Researcher: Glutamate is the signature residue of this site, recurring along the helices of a bacterial transcription regulator with an HTH domain.

The target sequence is: MQSFNLNQTITAWSSIAENVFVPHTEEEYERLVEILDCLIDQVGEDETHPLASLMEVIGLLIENYETEHIPELEAMPSASR

The starting antibody Fv is: VH: QVQLQESGPGLVKPSETLSLTCTVSGFFSKNLLFHWVRQAPGKGLEWLGVINLEGTTYYNTPFTSRLTISVDTSKNQFSLKLSSVTAADTAVYYCARSLRDSIRHWGQGTLVTVSS VL: EIVLTQSPDFQSVTPKEKVTITCRASQSISSHLHWYQQKPDQSPKLLIKHASTLASGIPSRFSGSGSGTDFTLTINSLEAEDAATYYCQQYNSMPWTFGQGTKLEIK

Backbone model:
Amino acid sequence: MQSFNLNQTITAWSSIAENVFVPHTEEEYERLVEILDCLIDQVGEDETHPLASLMEVIGLLIENYETEHIPELEAMPSASR
Amino acid sequence: QVQLQESGPGLVKPSETLSLTCTVSGFFSKNLLFHWVRQAPGKGLEWLGVINLEGTTYYNTPFTSRLTISVDTSKNQFSLKLSSVTAADTAVYYCARSLRDSIRHWGQGTLVTVSS
Amino acid sequence: EIVLTQSPDFQSVTPKEKVTITCRASQSISSHLHWYQQKPDQSPKLLIKHASTLASGIPSRFSGSGSGTDFTLTINSLEAEDAATYYCQQYNSMPWTFGQGTKLEIK
């Protein structure tokens, strides 16, 4: 049974938050894109890879920023967003 | 660490077709775009075109009638064919990979000389 | 097609000096501009993203600014290894285009 432990959550989050966050600036967005670039080389299209879920989360954060701030990317011949 | 490597003939005769292949170490992913960029000796960079994993392309306007870019995901390769070449097509040809809007990985480039 | 015009074409500079390179777009490109560095006999290297964001591993002496049509790359204290050709590149619309380049040489 899992119960919420605020102190444990704070400790775990501070270890992760440098690389997983909601971007609010172009600098933060580009940092996530660089992280995704690295993850692609580790995970590829292997949905069973331990980091596959992280790659999906990072991808969603990137897509959300692009939708609100960089609509011109819709003109690029991309296979996915 | 991803690496891109261009390969193909270094010498091509005028009016023939220039053909290059880029071999990509690592995975092809639907998030990636693959580019050809060239640089004539002593000149600047010229973007030629782009292809995605599914084979969708966009070519720079001067090249739409002569340029074909294709992809072979089973070999982790994409290729360039430029028909009817002249001396003006002599250049170093780079293959490159982008994620979203920025090119972060470049091949070393290969010089192709068009000469009789 | 969006034309990017860089200035100057060439500059001979002394180490430790501040260097400024400009790029002007033929129409507004918002902040959708990258800067690349190309050293002799090497492939281009991404330097500045989105007009002002340093690429990973790039020294803090490099900075970029601008939006719309006028963009600036600045090297605040030139090092000898910064001798290279610098290109701006727009990604606002296809086809992507590069500026003609600015060559920096060390005196």

Numbering is sequential along each chain, with antibody residues marked heavy or light. How do the two proteins meet?

Modeller: Every structure and outcome here reflects a computed view of the interface, with no laboratory measurement behind it. Heavy R97, R100 and R104 and light K49 form salt bridges with the target's acidic side chains. Heavy L99 lies against target V33, L36 and D37, while light M94 and W96 meet the target loop around M76.

Researcher: The starting design is our template. What does the first round, light S31Y in CDR-L1, do?

Modeller: Predicted binding is unchanged. The serine has no stable partner, whereas tyrosine reaches target E26 and hydrogen-bonds to it. Hydrogen bonds from heavy N52 and H105 disappear, which may cancel the gain.

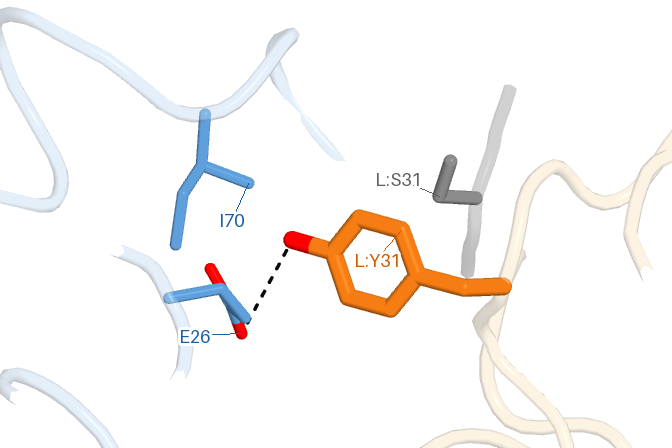
Light S31Y with target E26 and I70, showing the old side chain in gray, the new in orange and target residues in blue. These views use one predicted model apiece and draw its polar contacts as dashes; the text counts only contacts that most of the models share.

Researcher: What about heavy R104A in CDR-H3?

Modeller: The calculation rates it level with the template. Alanine gives up the arginine's salt bridges to target E30 and E34 and its contact with V33. The antibody shifts, bringing heavy V50 and N52 against target M76, perhaps in compensation.

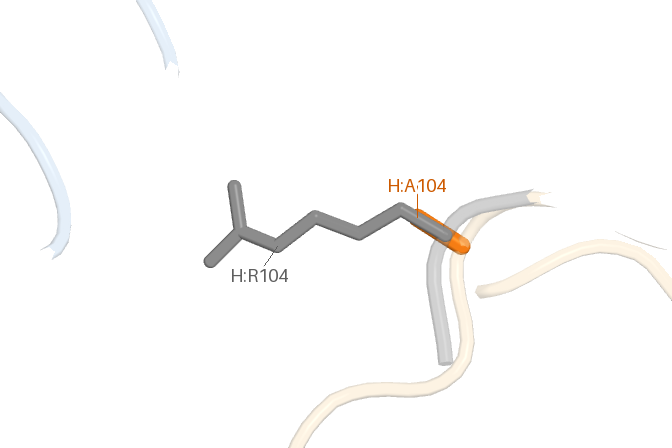
Heavy R104A, with the old binder laid onto the new pose and no target residue close enough to draw.

Researcher: And heavy R104Q together with light H50T in CDR-L2?

Modeller: The pair leaves predicted binding about the same. Glutamine loses the salt bridges and only grazes target D37. Threonine preserves the histidine's hydrogen bond to target E30, though it no longer reaches E26, so a smaller polar residue seems acceptable in this combination.

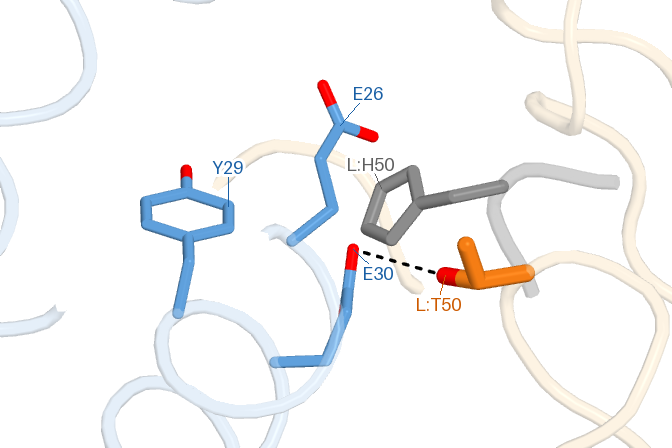
Light H50T with target E26, Y29 and E30.

Researcher: How do heavy R100P and R104A fare together in CDR-H3?

Modeller: This variant is predicted to bind more weakly. In the template, heavy R100 lies along target V33 and I62 and pairs with E66. The variant cannot be placed reliably, so its contacts are unknown. Since R104A alone is tolerated, suspicion falls on the proline, which removes a charge and constrains the backbone, or on the combination.

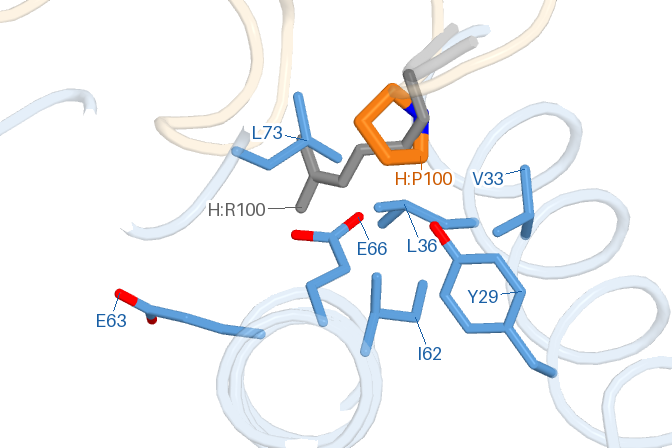
Heavy R100P with target residues including V33, I62 and E66.

Researcher: What happens with light S31M?

Modeller: It makes no appreciable difference to predicted binding. Like serine, methionine finds no lasting contact with the target. Given the tyrosine result too, this position appears to contribute little.

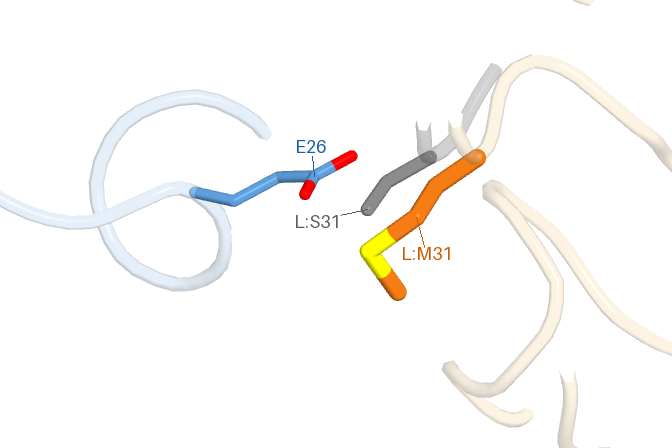
Light S31M with target E26.

Researcher: And heavy R104Q by itself?

Modeller: Predicted binding holds steady. The salt bridges to target E30 and E34 give way to a faint touch on D37, and the pose moves. Heavy R97 and H105 also lose their bonds to target D37, while new packing on L36 and M76 may make up the difference.

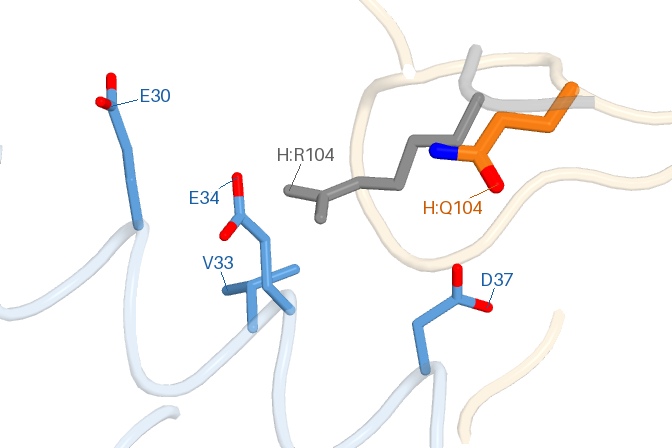
Heavy R104Q with target E30, V33, E34 and D37.

Researcher: The next round is light N92Q, in CDR-L3. What comes of it?

Modeller: The calculation has no preference. Asparagine brushes target E72, and the longer glutamine brushes E72 and L73. The amide chemistry is the same, and neither engages firmly.

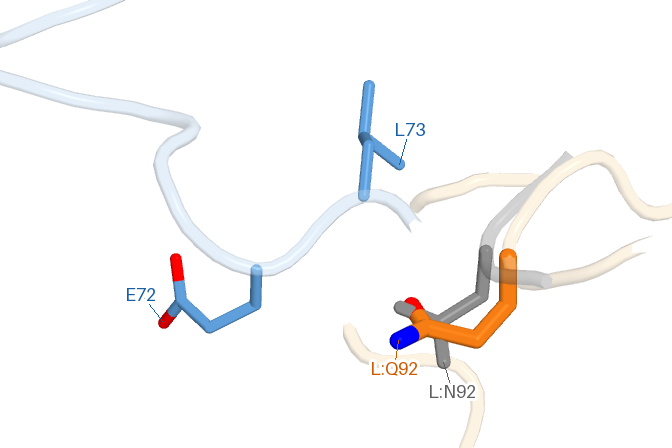
Light N92Q with target E72 and L73.

Researcher: What does the framework mutation light K49D do?

Modeller: Predicted binding is unchanged. Lysine forms salt bridges with target E30 and E34, whereas aspartate puts a negative charge beside E30. That would ordinarily be unfavorable, and the local contacts do not explain the tolerance, although heavy F27 gains packing elsewhere, on target I40 and E45.

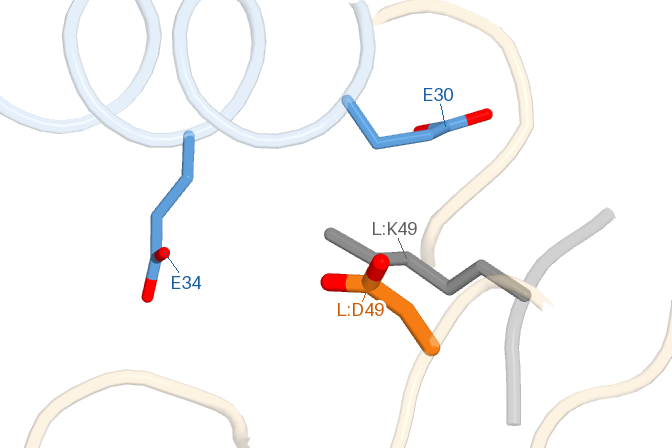
Light K49D with target E30 and E34.

Researcher: How about heavy R97L with heavy R100K, both in CDR-H3?

Modeller: They are predicted to bind about as well as the template. Leucine abandons the salt bridges to target D37 and D41. Lysine keeps the bridge to target E66 and, in a shifted pose, trades V33 and I62 for L73 and a hydrogen bond to the M76 backbone. The retained charge may be why this pair fares better than the one containing proline.

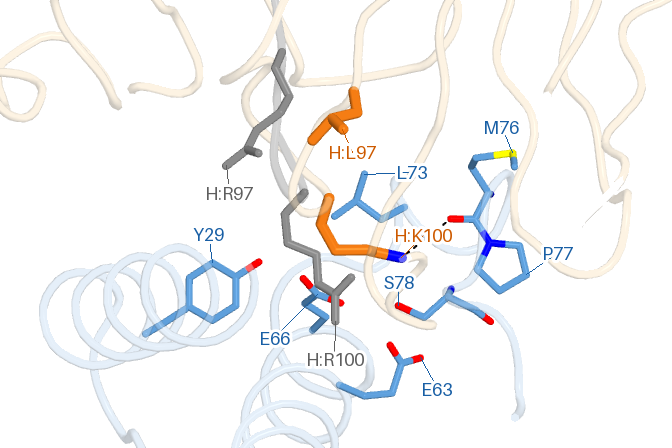
Heavy R100K and R97L with target residues including E66, L73 and M76.

Researcher: And light W96Q in CDR-L3?

Modeller: It is neither favored nor disfavored by the calculation. Tryptophan rests on target M76, which glutamine scarcely reaches. That aromatic contact therefore looks dispensable.

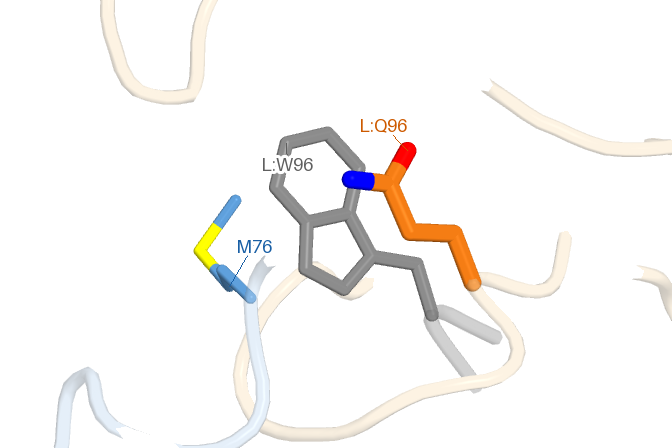
Light W96Q with target M76.

Researcher: What if heavy R97L comes with heavy R104Y?

Modeller: Predicted binding is reduced. The arginines that paired with target E30, E34, D37 and D41 are gone, and no dependable pose emerges. Each is replaced without penalty in other variants, so losing both may leave too little positive charge facing this acidic helix. The tyrosine, never tried alone, could also be responsible.

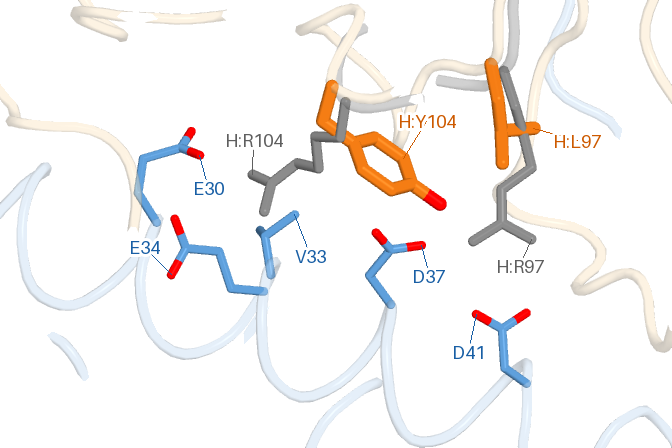
Heavy R104Y and R97L, laid onto the earlier design's pose, with target E30, V33, E34, D37 and D41.

Researcher: What does heavy N31Y do in CDR-H1?

Modeller: It is predicted to strengthen binding greatly, and this variant becomes the template. Asparagine only skims target I40 and S80, but tyrosine settles against L36, I40, M55 and G59. These form a largely nonpolar patch, where glycine's lack of a side chain leaves room for a ring. Covering that surface probably explains the gain.

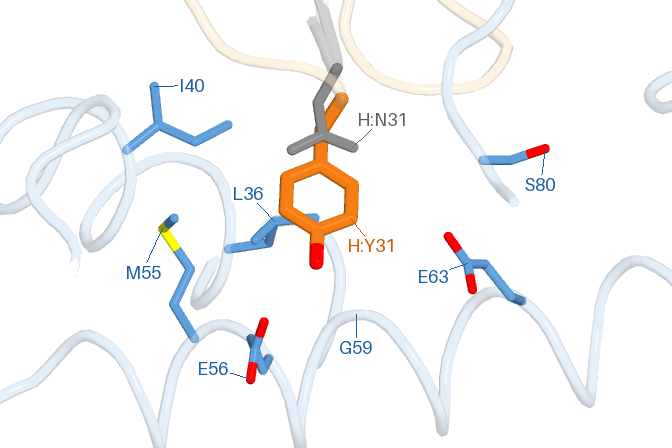
Heavy N31Y with target residues including L36, I40, M55 and G59.

Researcher: On that template, what about heavy D101L in CDR-H3?

Modeller: Predicted binding stays level, so the mutation is not kept. Aspartate touches target L73 and sits near the like-charged E30. Leucine removes that repulsion and contacts target Y29 as well as L73, yet the apparently better chemistry brings no computed advantage here.

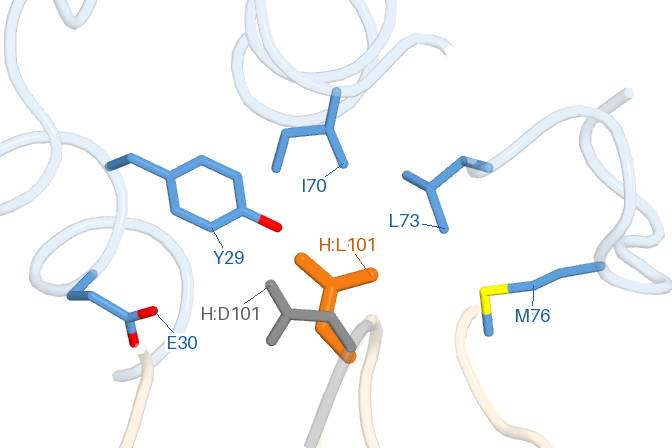
Heavy D101L with target residues including Y29, E30 and L73.

Researcher: And the CDR-H1 pair heavy L32Y and L33G?

Modeller: Predicted binding is improved, and both join the template. Tyrosine maintains the leucine's contact with target I40. Glycine gives up packing on target M76 and P77 and just brushes S78, while heavy R100 gains a hydrogen bond to the S78 backbone. Removing bulk may let that target loop settle differently, but neither mutation can be credited alone.

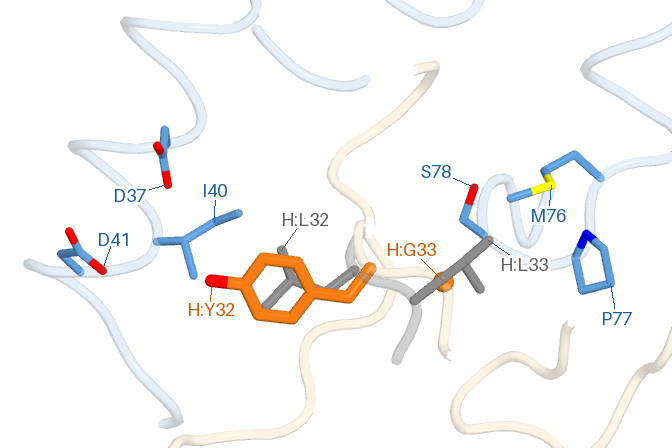
Heavy L32Y and L33G with target residues including I40, M76, P77 and S78.

Researcher: With those in place, how does heavy D101L fare?

Modeller: This time the variant is predicted to bind more tightly, and it becomes the template. Leucine again removes the negative charge near target E30, but now lies against E66 and I70 instead of Y29 and L73. Heavy R100 also gains a hydrogen bond to the backbone of target A79. The CDR-H1 changes seem to give the same side chain a more useful place to sit.

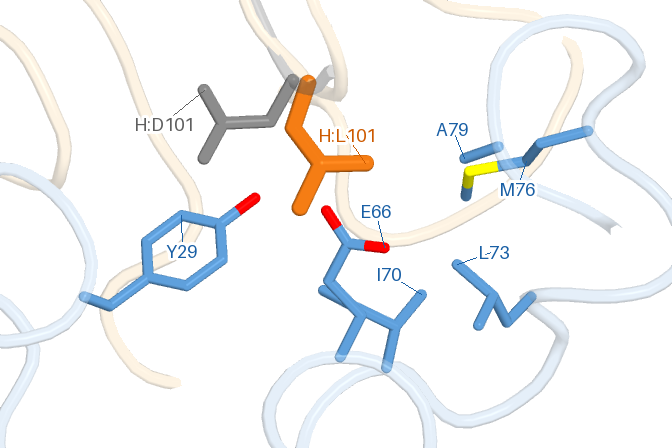
Heavy D101L with target residues including E66, I70 and L73.

Researcher: What about light K49R?

Modeller: Predicted binding is unchanged, and lysine stays. Arginine reproduces its salt bridges to target E30 and E34, while heavy R104 loses its own to E30. With aspartate also tolerated earlier, charge here does not appear decisive.

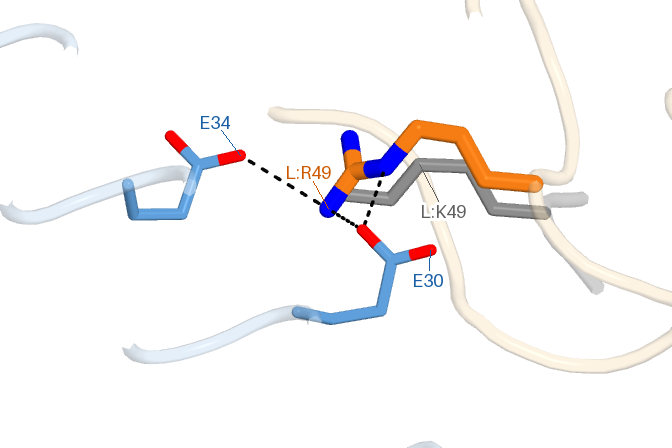
Light K49R with target E30 and E34.

Researcher: And heavy Y31A?

Modeller: It is predicted to weaken binding sharply. Alanine cannot span target L36, I40, M55 and G59, and makes only glancing contact with I40 and S80. The pose shifts, and new bonds from heavy Y32 and R97 to target D37 do not rescue it. Alanine and asparagine both leave the patch largely uncovered, which supports the inference that filling it matters.

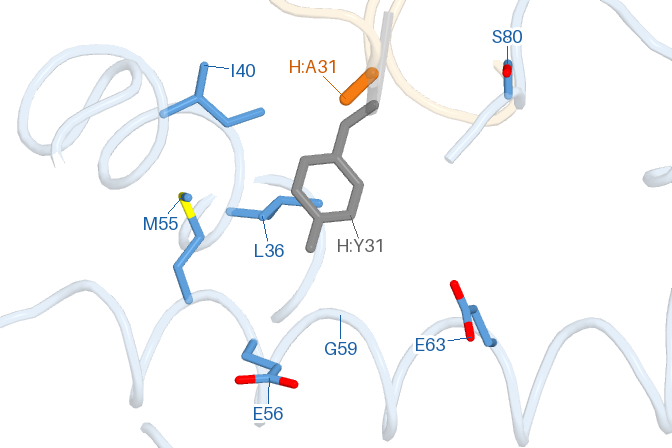
Heavy Y31A with target residues including L36, I40, M55 and G59.

Researcher: What does heavy K30W do in CDR-H1?

Modeller: It is disfavored by the calculation. Lysine hardly meets target S78, whereas tryptophan lies against A79 and R81, with a backbone-to-backbone hydrogen bond to A79. These added contacts do not explain the decline. Holding the target's probably flexible tail may carry a cost, but that is conjecture.

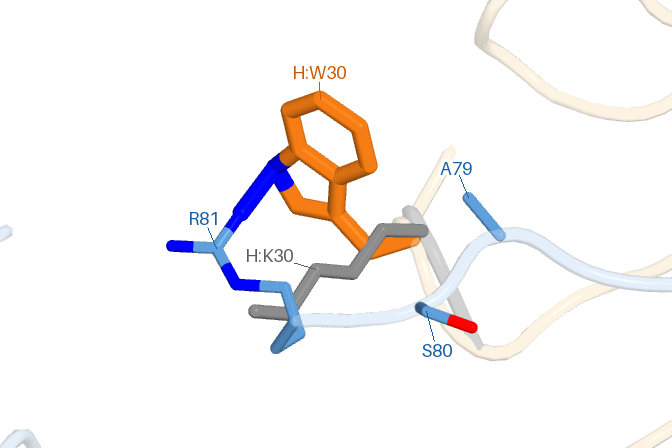
Heavy K30W with target A79, S80 and R81.

Researcher: Which design comes out best overall?

Modeller: The one carrying heavy N31Y, L32Y, L33G and D101L, with the light chain unaltered. It is predicted to bind far more tightly than the start, and its interface is modelled with confidence.

Its sequence is: VH: QVQLQESGPGLVKPSETLSLTCTVSGFFSKYYGFHWVRQAPGKGLEWLGVINLEGTTYYNTPFTSRLTISVDTSKNQFSLKLSSVTAADTAVYYCARSLRLSIRHWGQGTLVTVSS VL: EIVLTQSPDFQSVTPKEKVTITCRASQSISSHLHWYQQKPDQSPKLLIKHASTLASGIPSRFSGSGSGTDFTLTINSLEAEDAATYYCQQYNSMPWTFGQGTKLEIK

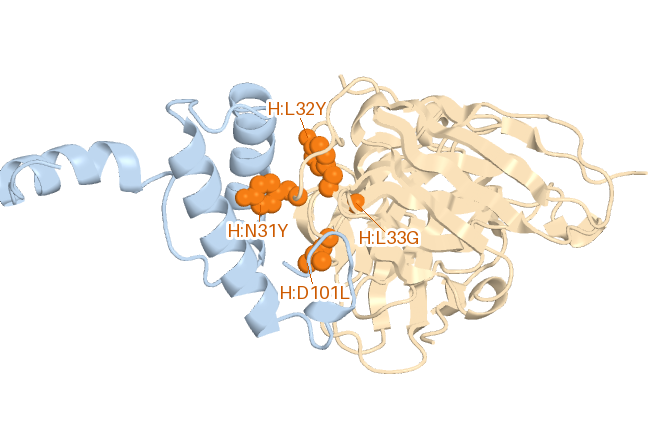
The whole final complex, with the target in pale blue, the binder in pale orange and side chains that differ from the start as orange spheres.

Researcher: So what does this target want from a binder?

Modeller: Above all, the predictions favor a large side chain at heavy 31, with tyrosine covering target L36, I40, M55 and G59. Beside it they favor heavy Y32 and G33 as a pair and, once those are present, a nonpolar leucine at heavy 101 against target E66 and I70.

They also favor keeping positive charge in CDR-H3. In the best design, heavy R100 pairs with target E66 and hydrogen-bonds to the backbone of S78 and A79, while heavy R104 faces target E30, E34 and D37. The light chain contributes contacts, but the mutations tried at light 31, 49, 50, 92 and 96 leave predicted binding much the same.

The calculation argues against a small residue at heavy 31, tryptophan at heavy 30, and the heavy pairs R100P with R104A and R97L with R104Y, each of which strips two positive charges from CDR-H3. Extra contacts alone are a poor guide: the largest predicted gain comes with covering the nonpolar patch amid this acidic surface.